# Fitting a minibinder to an ANR family transcriptional regulator

This site on an ANR family transcriptional regulator poses a problem of mixed chemistry. Leucine, valine and methionine side chains lie along a helix among charged groups, with loops nearby that expose polar backbone. A binder must cover the nonpolar surface while compensating the polar groups for any water it displaces.

Target sequence: MSLLLQRVECMKEYSRLAGLAEESELRGEWREAALLWEKAAEIGQQINHGEGAKERAESCLRNMRGQENDD

Starting minibinder, 90 residues: SISLRDFLKNSSPEEIDRWVDENSKSFQKAFLDFKKKIRKKFGDKRSERQLRRIFFGILKGALKTFGYQLKQGKSEKEADEAVEEYLKAL

Computed backbone of the complex, before any changes:
Amino acid sequence: MSLLLQRVECMKEYSRLAGLAEESELRGEWREAALLWEKAAEIGQQINHGEGAKERAESCLRNMRGQENDD
Amino acid sequence: SISLRDFLKNSSPEEIDRWVDENSKSFQKAFLDFKKKIRKKFGDKRSERQLRRIFFGILKGALKTFGYQLKQGKSEKEADEAVEEYLKAL
Repeated sequence: MSLLLQRVECMKEYSRLAGLAEESELRGEWREAALLWEKAAEIGQQINHGEGAKERAESCLRNMRGQENDD
Repeated sequence: SISLRDFLKNSSPEEIDRWVDENSKSFQKAFLDFKKKIRKKFGDKRSERQLRRIFFGILKGALKTFGYQLKQGKSEKEADEAVEEYLKAL
């Protein structure tokens, strides 16, 4: 198992998951977006990335809680 | 489809450069994280274009180093070691 090949695959998967998370945010689907950002953060940790994704996941959870409180 | 290992082993440096350029969207989010880290650590003195050139230049160099080792009959472990030496030299 090559470290370089793993890092490249992680970068590609990170970008894919982050893109899906952004699409979910645009639809207002904050729970789905938060889960996708958390998965992206996990992948990013393997390549010393993902702090931004972790922050975005937390932001999505706050938005979700705000929606739930508008009842 | 062809694995990334086989692609790197069988492609010229110019083909590897082109592959990275053509697939840059797959690395865009990693680049954005790299940009944030550099600006946070060293301040914001370099343009986005300069930081992009650095990030993708490092990626291209690492892939070419890895591919060259495989072309010489080296193992993936040996190729990874050569990449680490390349990164230390930057």

All structures and outcomes here come from comparing computed predictions, not from measurement.

In the starting model, binder helices 1, 3 and 4 gather around the target's N-terminal end, including target Leu4, Leu5 and Val8. Helix 2 crosses target Met11 and Tyr14 and reaches the loop around target His49. Below, target residues are always labelled as such, and all others belong to the binder. Each design is made from the best design so far, and its substitutions are kept only if it does better.

## Design 1

With valine in place of Phe55, methionine in place of Leu63 and serine in place of Leu87, there is reason to expect weaker binding. Leu63 rests against target Leu4, whereas Met63 meets target Val8, and Val55 loses a marginal contact with target Met11. The binder shifts, gaining contacts near its own N terminus while Ser26 leaves target Lys12 and Ser15. The original nonpolar side chains may together help set its position.

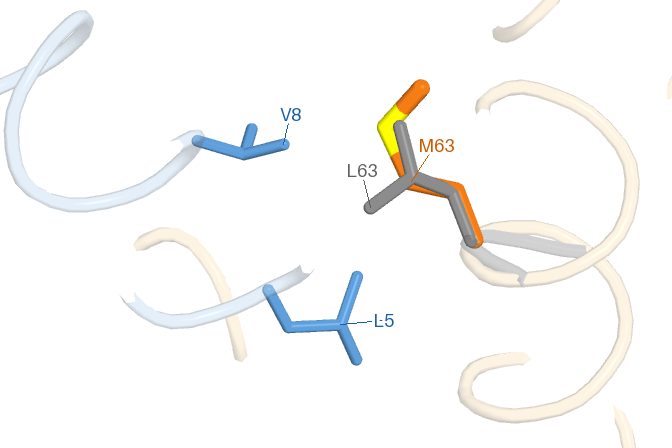
Methionine (orange) in place of Leu63 (gray) near target Leu5 and Val8 (blue), with the old binder laid onto the new pose. Each close-up shows one of several predicted models, with close polar atoms joined by dashes; the discussion ignores those that don't recur across predictions.

## Design 2

For aspartate in place of Leu59 and tryptophan in place of Glu84, the predicted binding outlook is strongly negative. No reliable complex emerges, leaving only the old contacts as evidence. Glu84 forms a salt bridge with target Arg7 that tryptophan cannot reproduce. Leu59 lies at the edge of target Val8 and Met11, probably a poor setting for a charge.

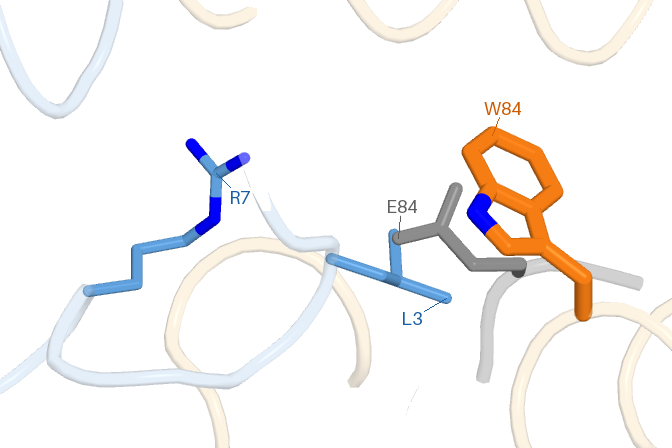
Tryptophan in place of Glu84, with target Leu3 and Arg7.

## Design 3

Predicted binding with glycine in place of Ser26, arginine in place of Lys37 and lysine in place of Arg46 worsens. Gly26 keeps the backbone hydrogen bond to target Ser15 but loses the packing against target Lys12. Arg37 gives up lysine's bond to the backbone of target Asn48, suggesting that charge alone does not secure it. Position 46 stays off the interface, while Asp33 loses its hydrogen bond to target Tyr14.

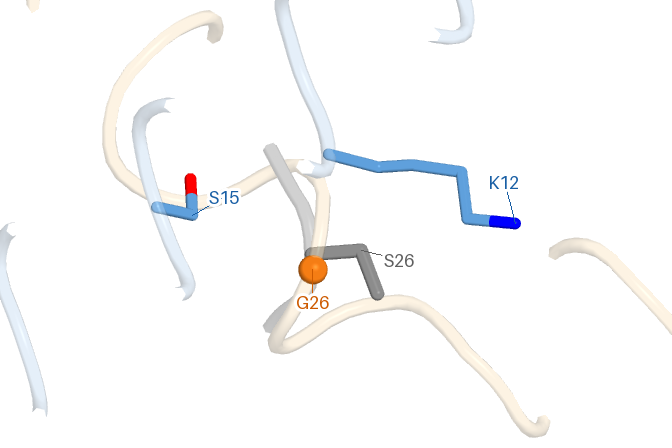
Glycine in place of Ser26, with target Lys12 and Ser15.

## Design 4

The variant with glutamate in place of Leu4, tryptophan in place of Phe34 and threonine in place of Asp80 is predicted to perform far worse than the best design so far. Its placement is uncertain. Beforehand, Leu4 covers target Leu5 and Val8, Phe34 has no lasting contact, and Asp80 hydrogen-bonds to target Ser2 and the backbone of target Leu3 and Leu4. A carboxylate suits the free amide groups at the start of a helix, so losing this cap may be costly, as may charging position 4.

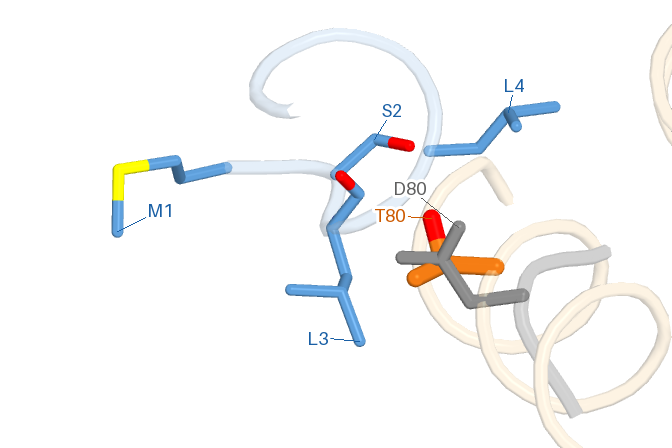
Threonine in place of Asp80, overlaid on the earlier pose beside target Ser2, Leu3 and Leu4.

## Design 5

Modelled binding with leucine in place of Phe27, glutamate in place of Gln28 and tryptophan in place of Phe34 is tentatively improved. Leu27 retains target Met11 and Lys12 but releases target Val8, and position 28 still only grazes target Ser15. The larger ring of Trp34 reaches target His49, a plausible benefit that is not tested alone. Phe55 also settles against target Met11 and the Ala30 backbone bonds to target Ser15, although Ser26 leaves target Lys12. All three substitutions are carried forward.

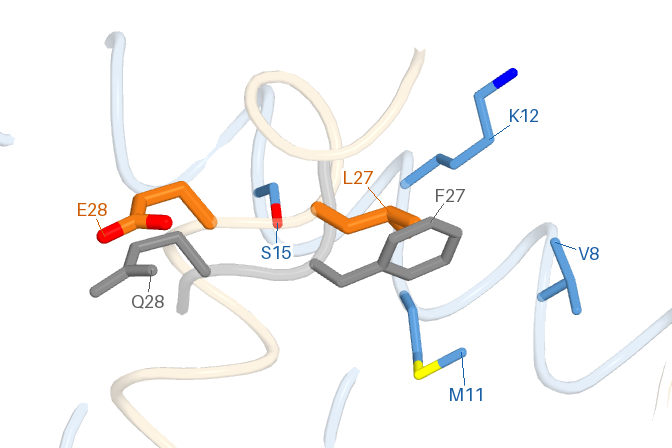
Leucine in place of Phe27 and glutamate in place of Gln28, with target Val8, Met11, Lys12 and Ser15.

## Design 6

There is reason to expect that tyrosine in place of Lys29, serine in place of Asp33 and lysine in place of Glu81 make binding much weaker. Tyr29 still lies on target Tyr14, Ser15 and Ala18, but a hydrogen bond replaces the salt bridge to target Glu22. Asp33 bonds to target Tyr14 and the backbone of target Gly50, whereas the shorter serine merely brushes target His49. Position 81 makes no steady contact, so the loss probably arises on helix 2.

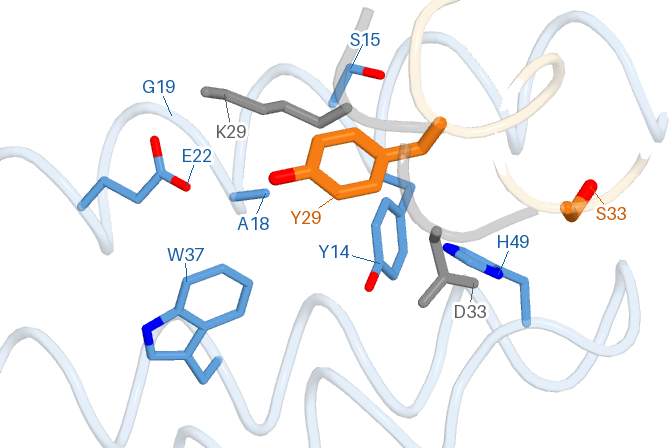
Tyrosine in place of Lys29 and serine in place of Asp33, with target Tyr14, Glu22 and His49.

## Design 7

With lysine in place of Leu4, methionine in place of Leu27 and serine in place of Asp80, the computed outlook for binding is sharply negative. The binder cannot be placed reliably. Lysine would bring a charge to target Leu5 and Val8, and serine removes the capping carboxylate. Either could mask how methionine suits target Met11 and Lys12.

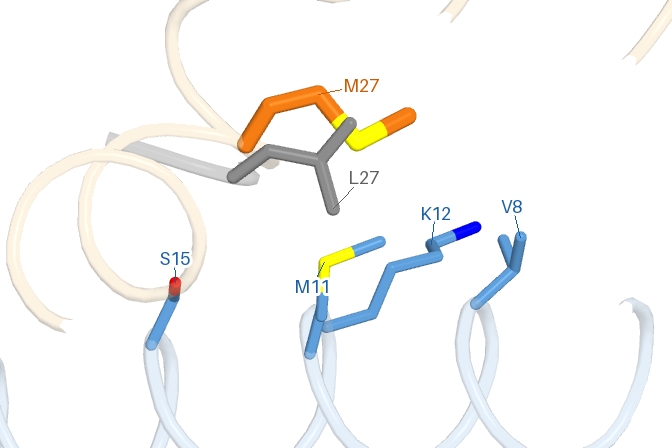
Methionine in place of Leu27, overlaid on the earlier pose near target Met11 and Lys12.

## Design 8

Binding with phenylalanine in place of Leu8, glutamate in place of Asp33 and arginine in place of Phe66 is predicted to worsen greatly. Without a dependable structure, the reasons are conjectural. Arginine puts a charge where Phe66 covers target Ser2, Leu4 and Leu5, and glutamate may be too long for aspartate's bonds to target Tyr14 and Gly50. Leu8 has only a slight contact with target Leu5 to lose.

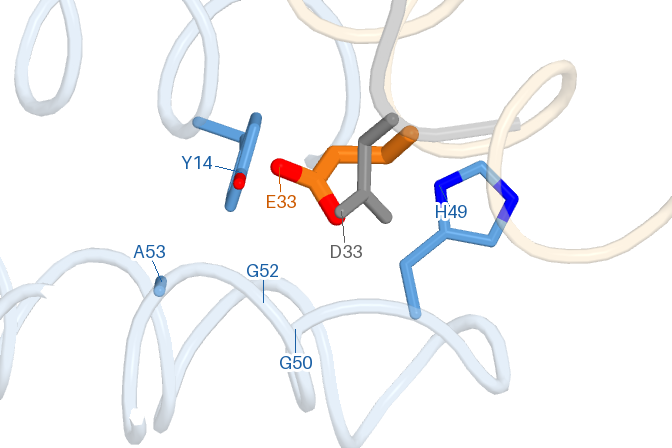
Glutamate in place of Asp33, overlaid on the earlier pose near target Tyr14, His49 and Gly50.

## Design 9

Against the target, the variant with glycine in place of Leu4, phenylalanine in place of Leu8 and glutamate in place of Lys29 is expected to fall far below the best design so far. No convincing arrangement is found. Glycine removes the side chain covering target Leu5 and Val8 and may loosen helix 1. Glutamate would probably repel target Glu22, the salt-bridge partner of Lys29.

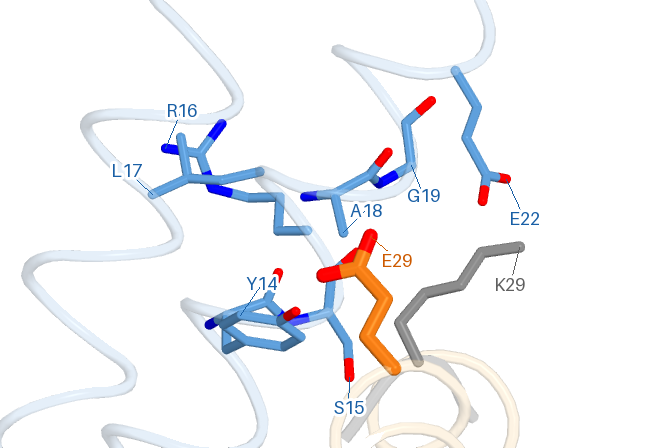
Glutamate in place of Lys29, overlaid on the earlier pose near target Tyr14, Ser15, Ala18 and Glu22.

## Design 10

Predicted binding with isoleucine in place of Leu4, tyrosine in place of Asp33 and tryptophan in place of Ala62 is much reduced. The new contacts are unresolved, but crowding is a reasonable guess. Large rings replace small side chains beside target His49 and target Leu4, while isoleucine changes the shape presented to target Leu5 and Val8.

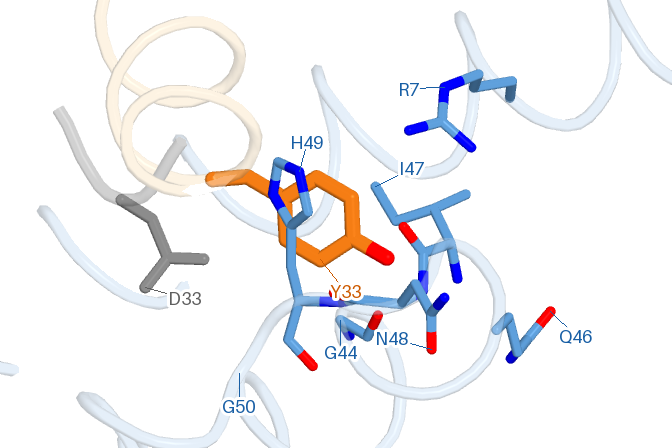
Tyrosine in place of Asp33, overlaid on the earlier pose near target Asn48, His49 and Gly50.

## Design 11

Tyrosine in place of Lys29 and serine in place of Asp33 give reason to expect much weaker binding. The pair is thus unfavorable here even without the Lys81 of design 6. Both residues keep their packing partners, and the Ser33 backbone bonds to target His49. However, the salt bridge to target Glu22 again becomes a hydrogen bond, and aspartate's bonds to target Tyr14 and Gly50 disappear. Packing apparently does not offset these polar losses.

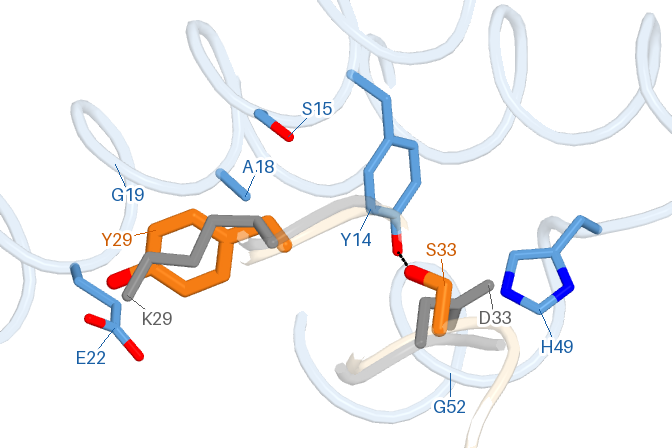
Tyrosine in place of Lys29 and serine in place of Asp33, with target Tyr14, Ser15, Glu22 and His49.

## Design 12

For glutamine in place of Arg5 and valine in place of Asp80, the modelled binding outlook is strongly negative. The complex is too uncertain to inspect. Glutamine may disturb the packing of Arg5 on target Leu5, but the clearer chemical loss is at position 80, where valine's side chain cannot hydrogen-bond to the start of the target helix.

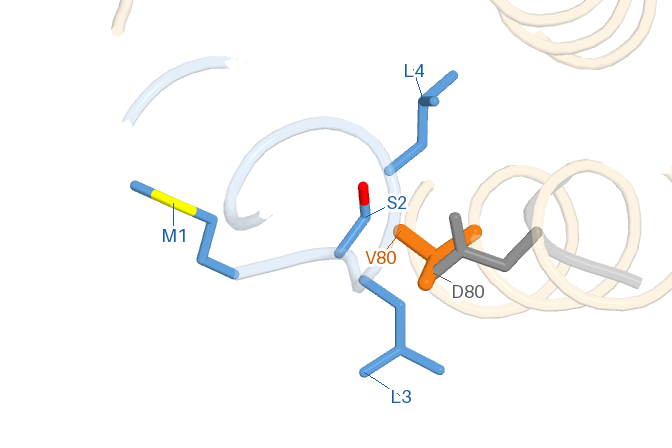
Valine in place of Asp80, overlaid on the earlier pose beside target Ser2, Leu3 and Leu4.

## Design 13

Predicted binding with glutamine in place of Ile38 and proline in place of Glu85 improves. Neither position holds a contact with the target before or after. Nearby Leu87, however, now packs against target Leu4 and Arg7 and bonds to the latter through its backbone. Proline usually distorts a helix and might reposition the end of helix 4, but the contacts do not establish which substitution matters. Both are carried forward.

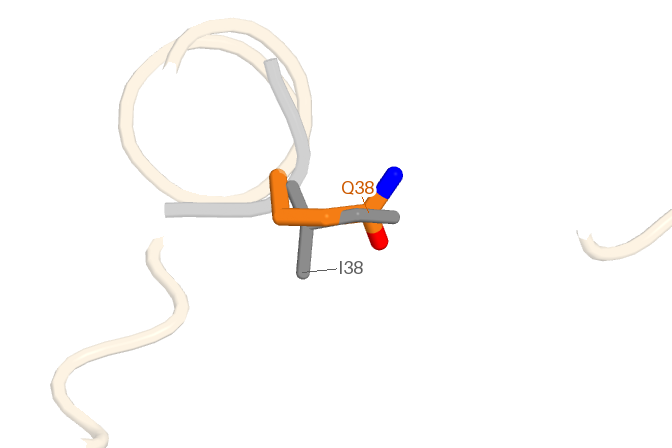
Glutamine in place of Ile38, with no target residue close enough to be drawn.

## Design 14

The variant with arginine in place of Glu76 and phenylalanine in place of Leu87 is computed to perform worse than the best design so far. Glu76 hydrogen-bonds to the backbone of target Ser2, whereas arginine only skims target Met1. Phe87 adds packing against target Leu3 but loses the backbone bond to target Arg7. The extra nonpolar contact seems not to repay the lost hydrogen bonds.

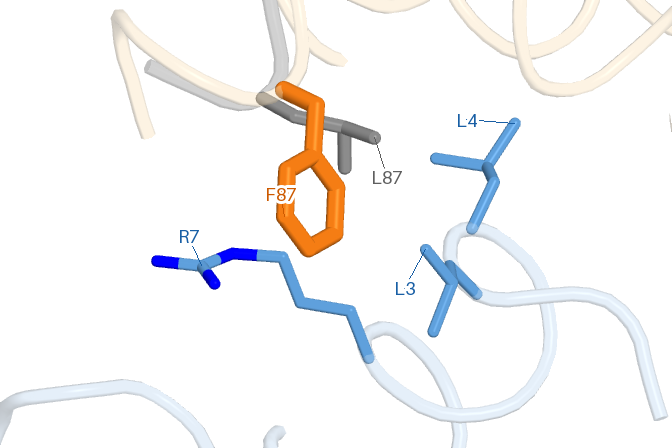
Phenylalanine in place of Leu87, with target Leu3, Leu4 and Arg7.

## Design 15

Modelled binding with alanine in place of Leu4 and tyrosine in place of Phe66 is tentatively reduced. Alanine reaches target Leu5 but no longer target Val8. Tyr66 gains a hydrogen bond to target Ser2 while leaving target Leu5. Arg5 also leaves that leucine, and Glu76 stops packing against target Ser2. Thinner coverage of the nonpolar patch is the likely cost.

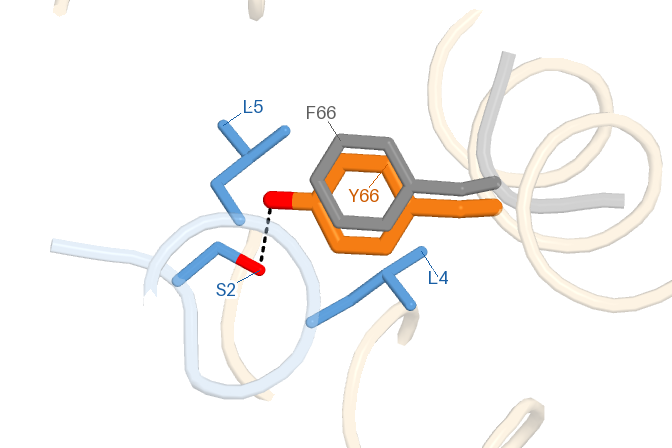
Tyrosine in place of Phe66, with target Ser2, Leu4 and Leu5.

## Design 16

There is reason to expect that tyrosine in place of Trp34, glutamine in place of Lys40 and leucine in place of Asp80 make binding far weaker. Tyr34 scarcely reaches target His49, and Gln40 loses a salt bridge to target Glu55. Leu80 lies against target Leu3 and Leu4 without capping their backbone. New salt bridges, from Lys36 to target Glu55 and from Lys41 to target Glu51, appear insufficient to compensate.

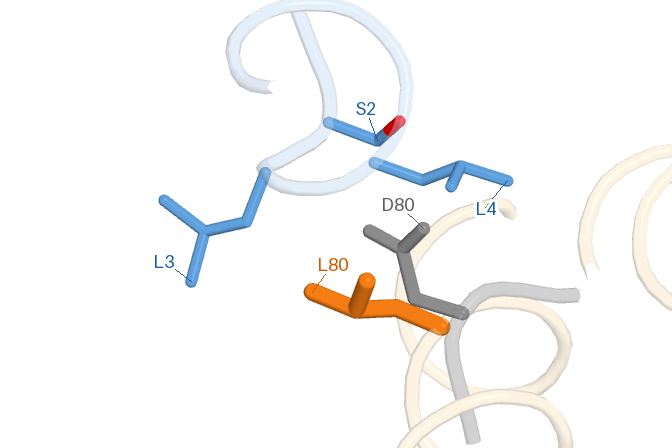
Leucine in place of Asp80, with target Ser2, Leu3 and Leu4.

## Design 17

With proline in place of Ala30, tyrosine in place of Lys37 and glutamate in place of Asp80, the predicted binding outlook is very poor. Glu80 preserves aspartate's contacts, which points toward helix 2 as the cause. Pro30 loses the backbone bond to target Ser15, and Tyr37 loses the bond to target Asn48. Neighboring Leu27 and Lys29 also shed contacts, as might happen if proline distorts the helix in the middle of its binding face.

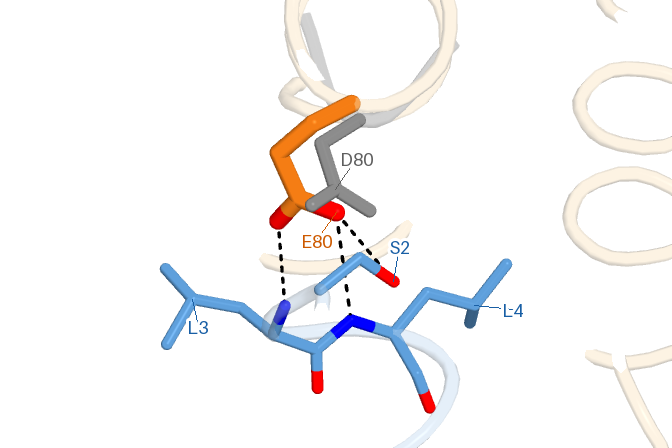
Glutamate in place of Asp80, with target Ser2, Leu3 and Leu4.

## Design 18

Binding with tyrosine in place of Lys29, serine in place of Asp33 and arginine in place of Lys36 is predicted to improve. Where Lys36 makes only glancing contact, Arg36 rests on target Gly52 and takes over the salt bridge to target Glu55 from Lys40. Ser33 preserves hydrogen bonds to target His49 and the backbone of target Gly50. Tyr29 extends its packing to target Gly19 and hydrogen-bonds to target Glu22. Trp34, Lys37 and Lys88 also gain contacts with the target loop.

Arginine may seat helix 2 so that the short serine can make the bonds it lacks in designs 6 and 11. Those designs also lack Gln38 and Pro85, however, so arginine cannot take sole credit. All three substitutions are carried forward.

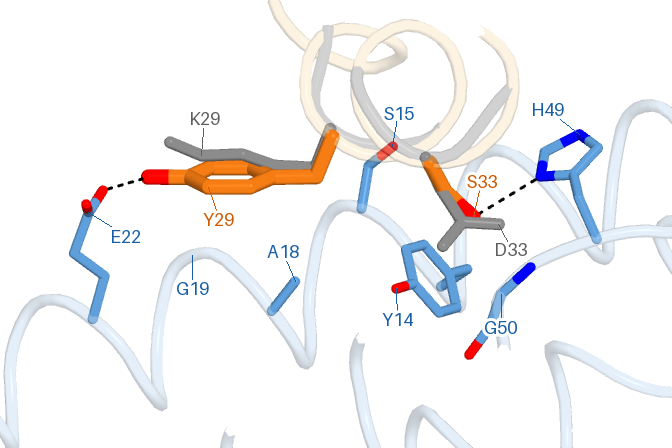
Tyrosine in place of Lys29 and serine in place of Asp33, with target Tyr14, Gly19, Glu22, His49 and Gly50.

## Design 19

The variant with tyrosine in place of Ser26, leucine in place of Asp80 and tryptophan in place of Leu87 is predicted to perform far worse than the best design so far. It yields no trustworthy complex. Leucine again removes the helix cap, and the large rings may crowd target Ser15 on one side and target Leu4 and Arg7 on the other.

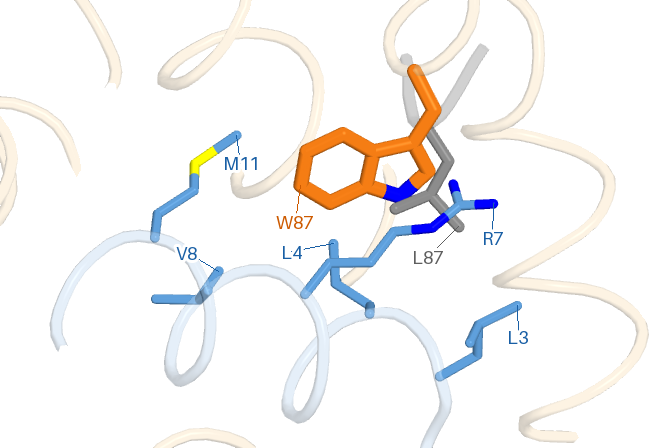
Tryptophan in place of Leu87, with target Leu3, Leu4, Arg7, Val8 and Met11.

## The resulting binder

Design 18 is the best overall, with a confidently modelled interface and far better predicted binding than the start. It carries Leu27, Glu28 and Trp34 from design 5, Gln38 and Pro85 from design 13, and its own Tyr29, Ser33 and Arg36.

Final sequence: SISLRDFLKNSSPEEIDRWVDENSKSLEYAFLSWKRKQRKKFGDKRSERQLRRIFFGILKGALKTFGYQLKQGKSEKEADEAVEPYLKAL

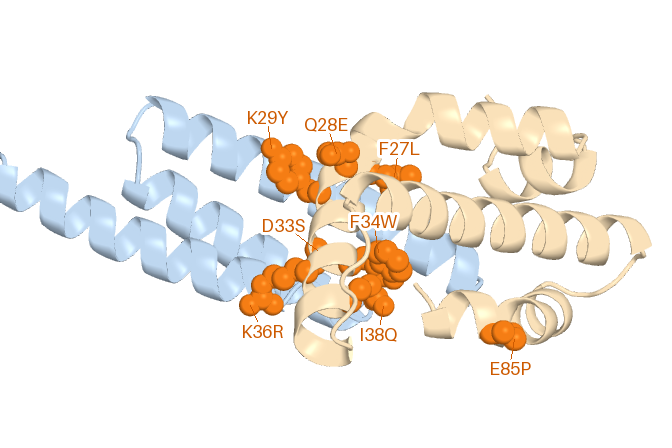
The whole final complex, with the target pale blue, the binder pale orange and side chains that differ from the start as orange spheres.

## What this target wants from a binder

At the start of the target helix, the predictions favor acidic hydrogen-bond partners: Asp80 as a cap, with Glu76 beside target Ser2. Every design that replaces Asp80 fares far worse, although none changes it alone. For target Leu4, Leu5, Val8 and Met11, they favor fitted nonpolar side chains, supplied by binder Leu4, Leu27, Ala30, Phe55, Leu59, Leu63, Phe66 and Leu87.

Along helix 2, they favor a large aromatic at position 34 against target His49, lysine at 37 for target Asn48, and arginine at 36 for target Glu55. Position 29 should both pack on the target helix and donate a hydrogen bond to target Glu22, while position 33 calls for a short polar side chain that bonds to the backbone of target Gly50. Tyr29 and Ser33 are favored only in the company of Arg36, Gln38 and Pro85; without that group, Lys29 and Asp33 do better.

With the caution that every substitution is tested alongside others, the predictions argue against removing the cap, charging or shrinking the nonpolar contacts, placing large rings at positions 26, 33, 62 or 87, and putting proline in the binding face of helix 2.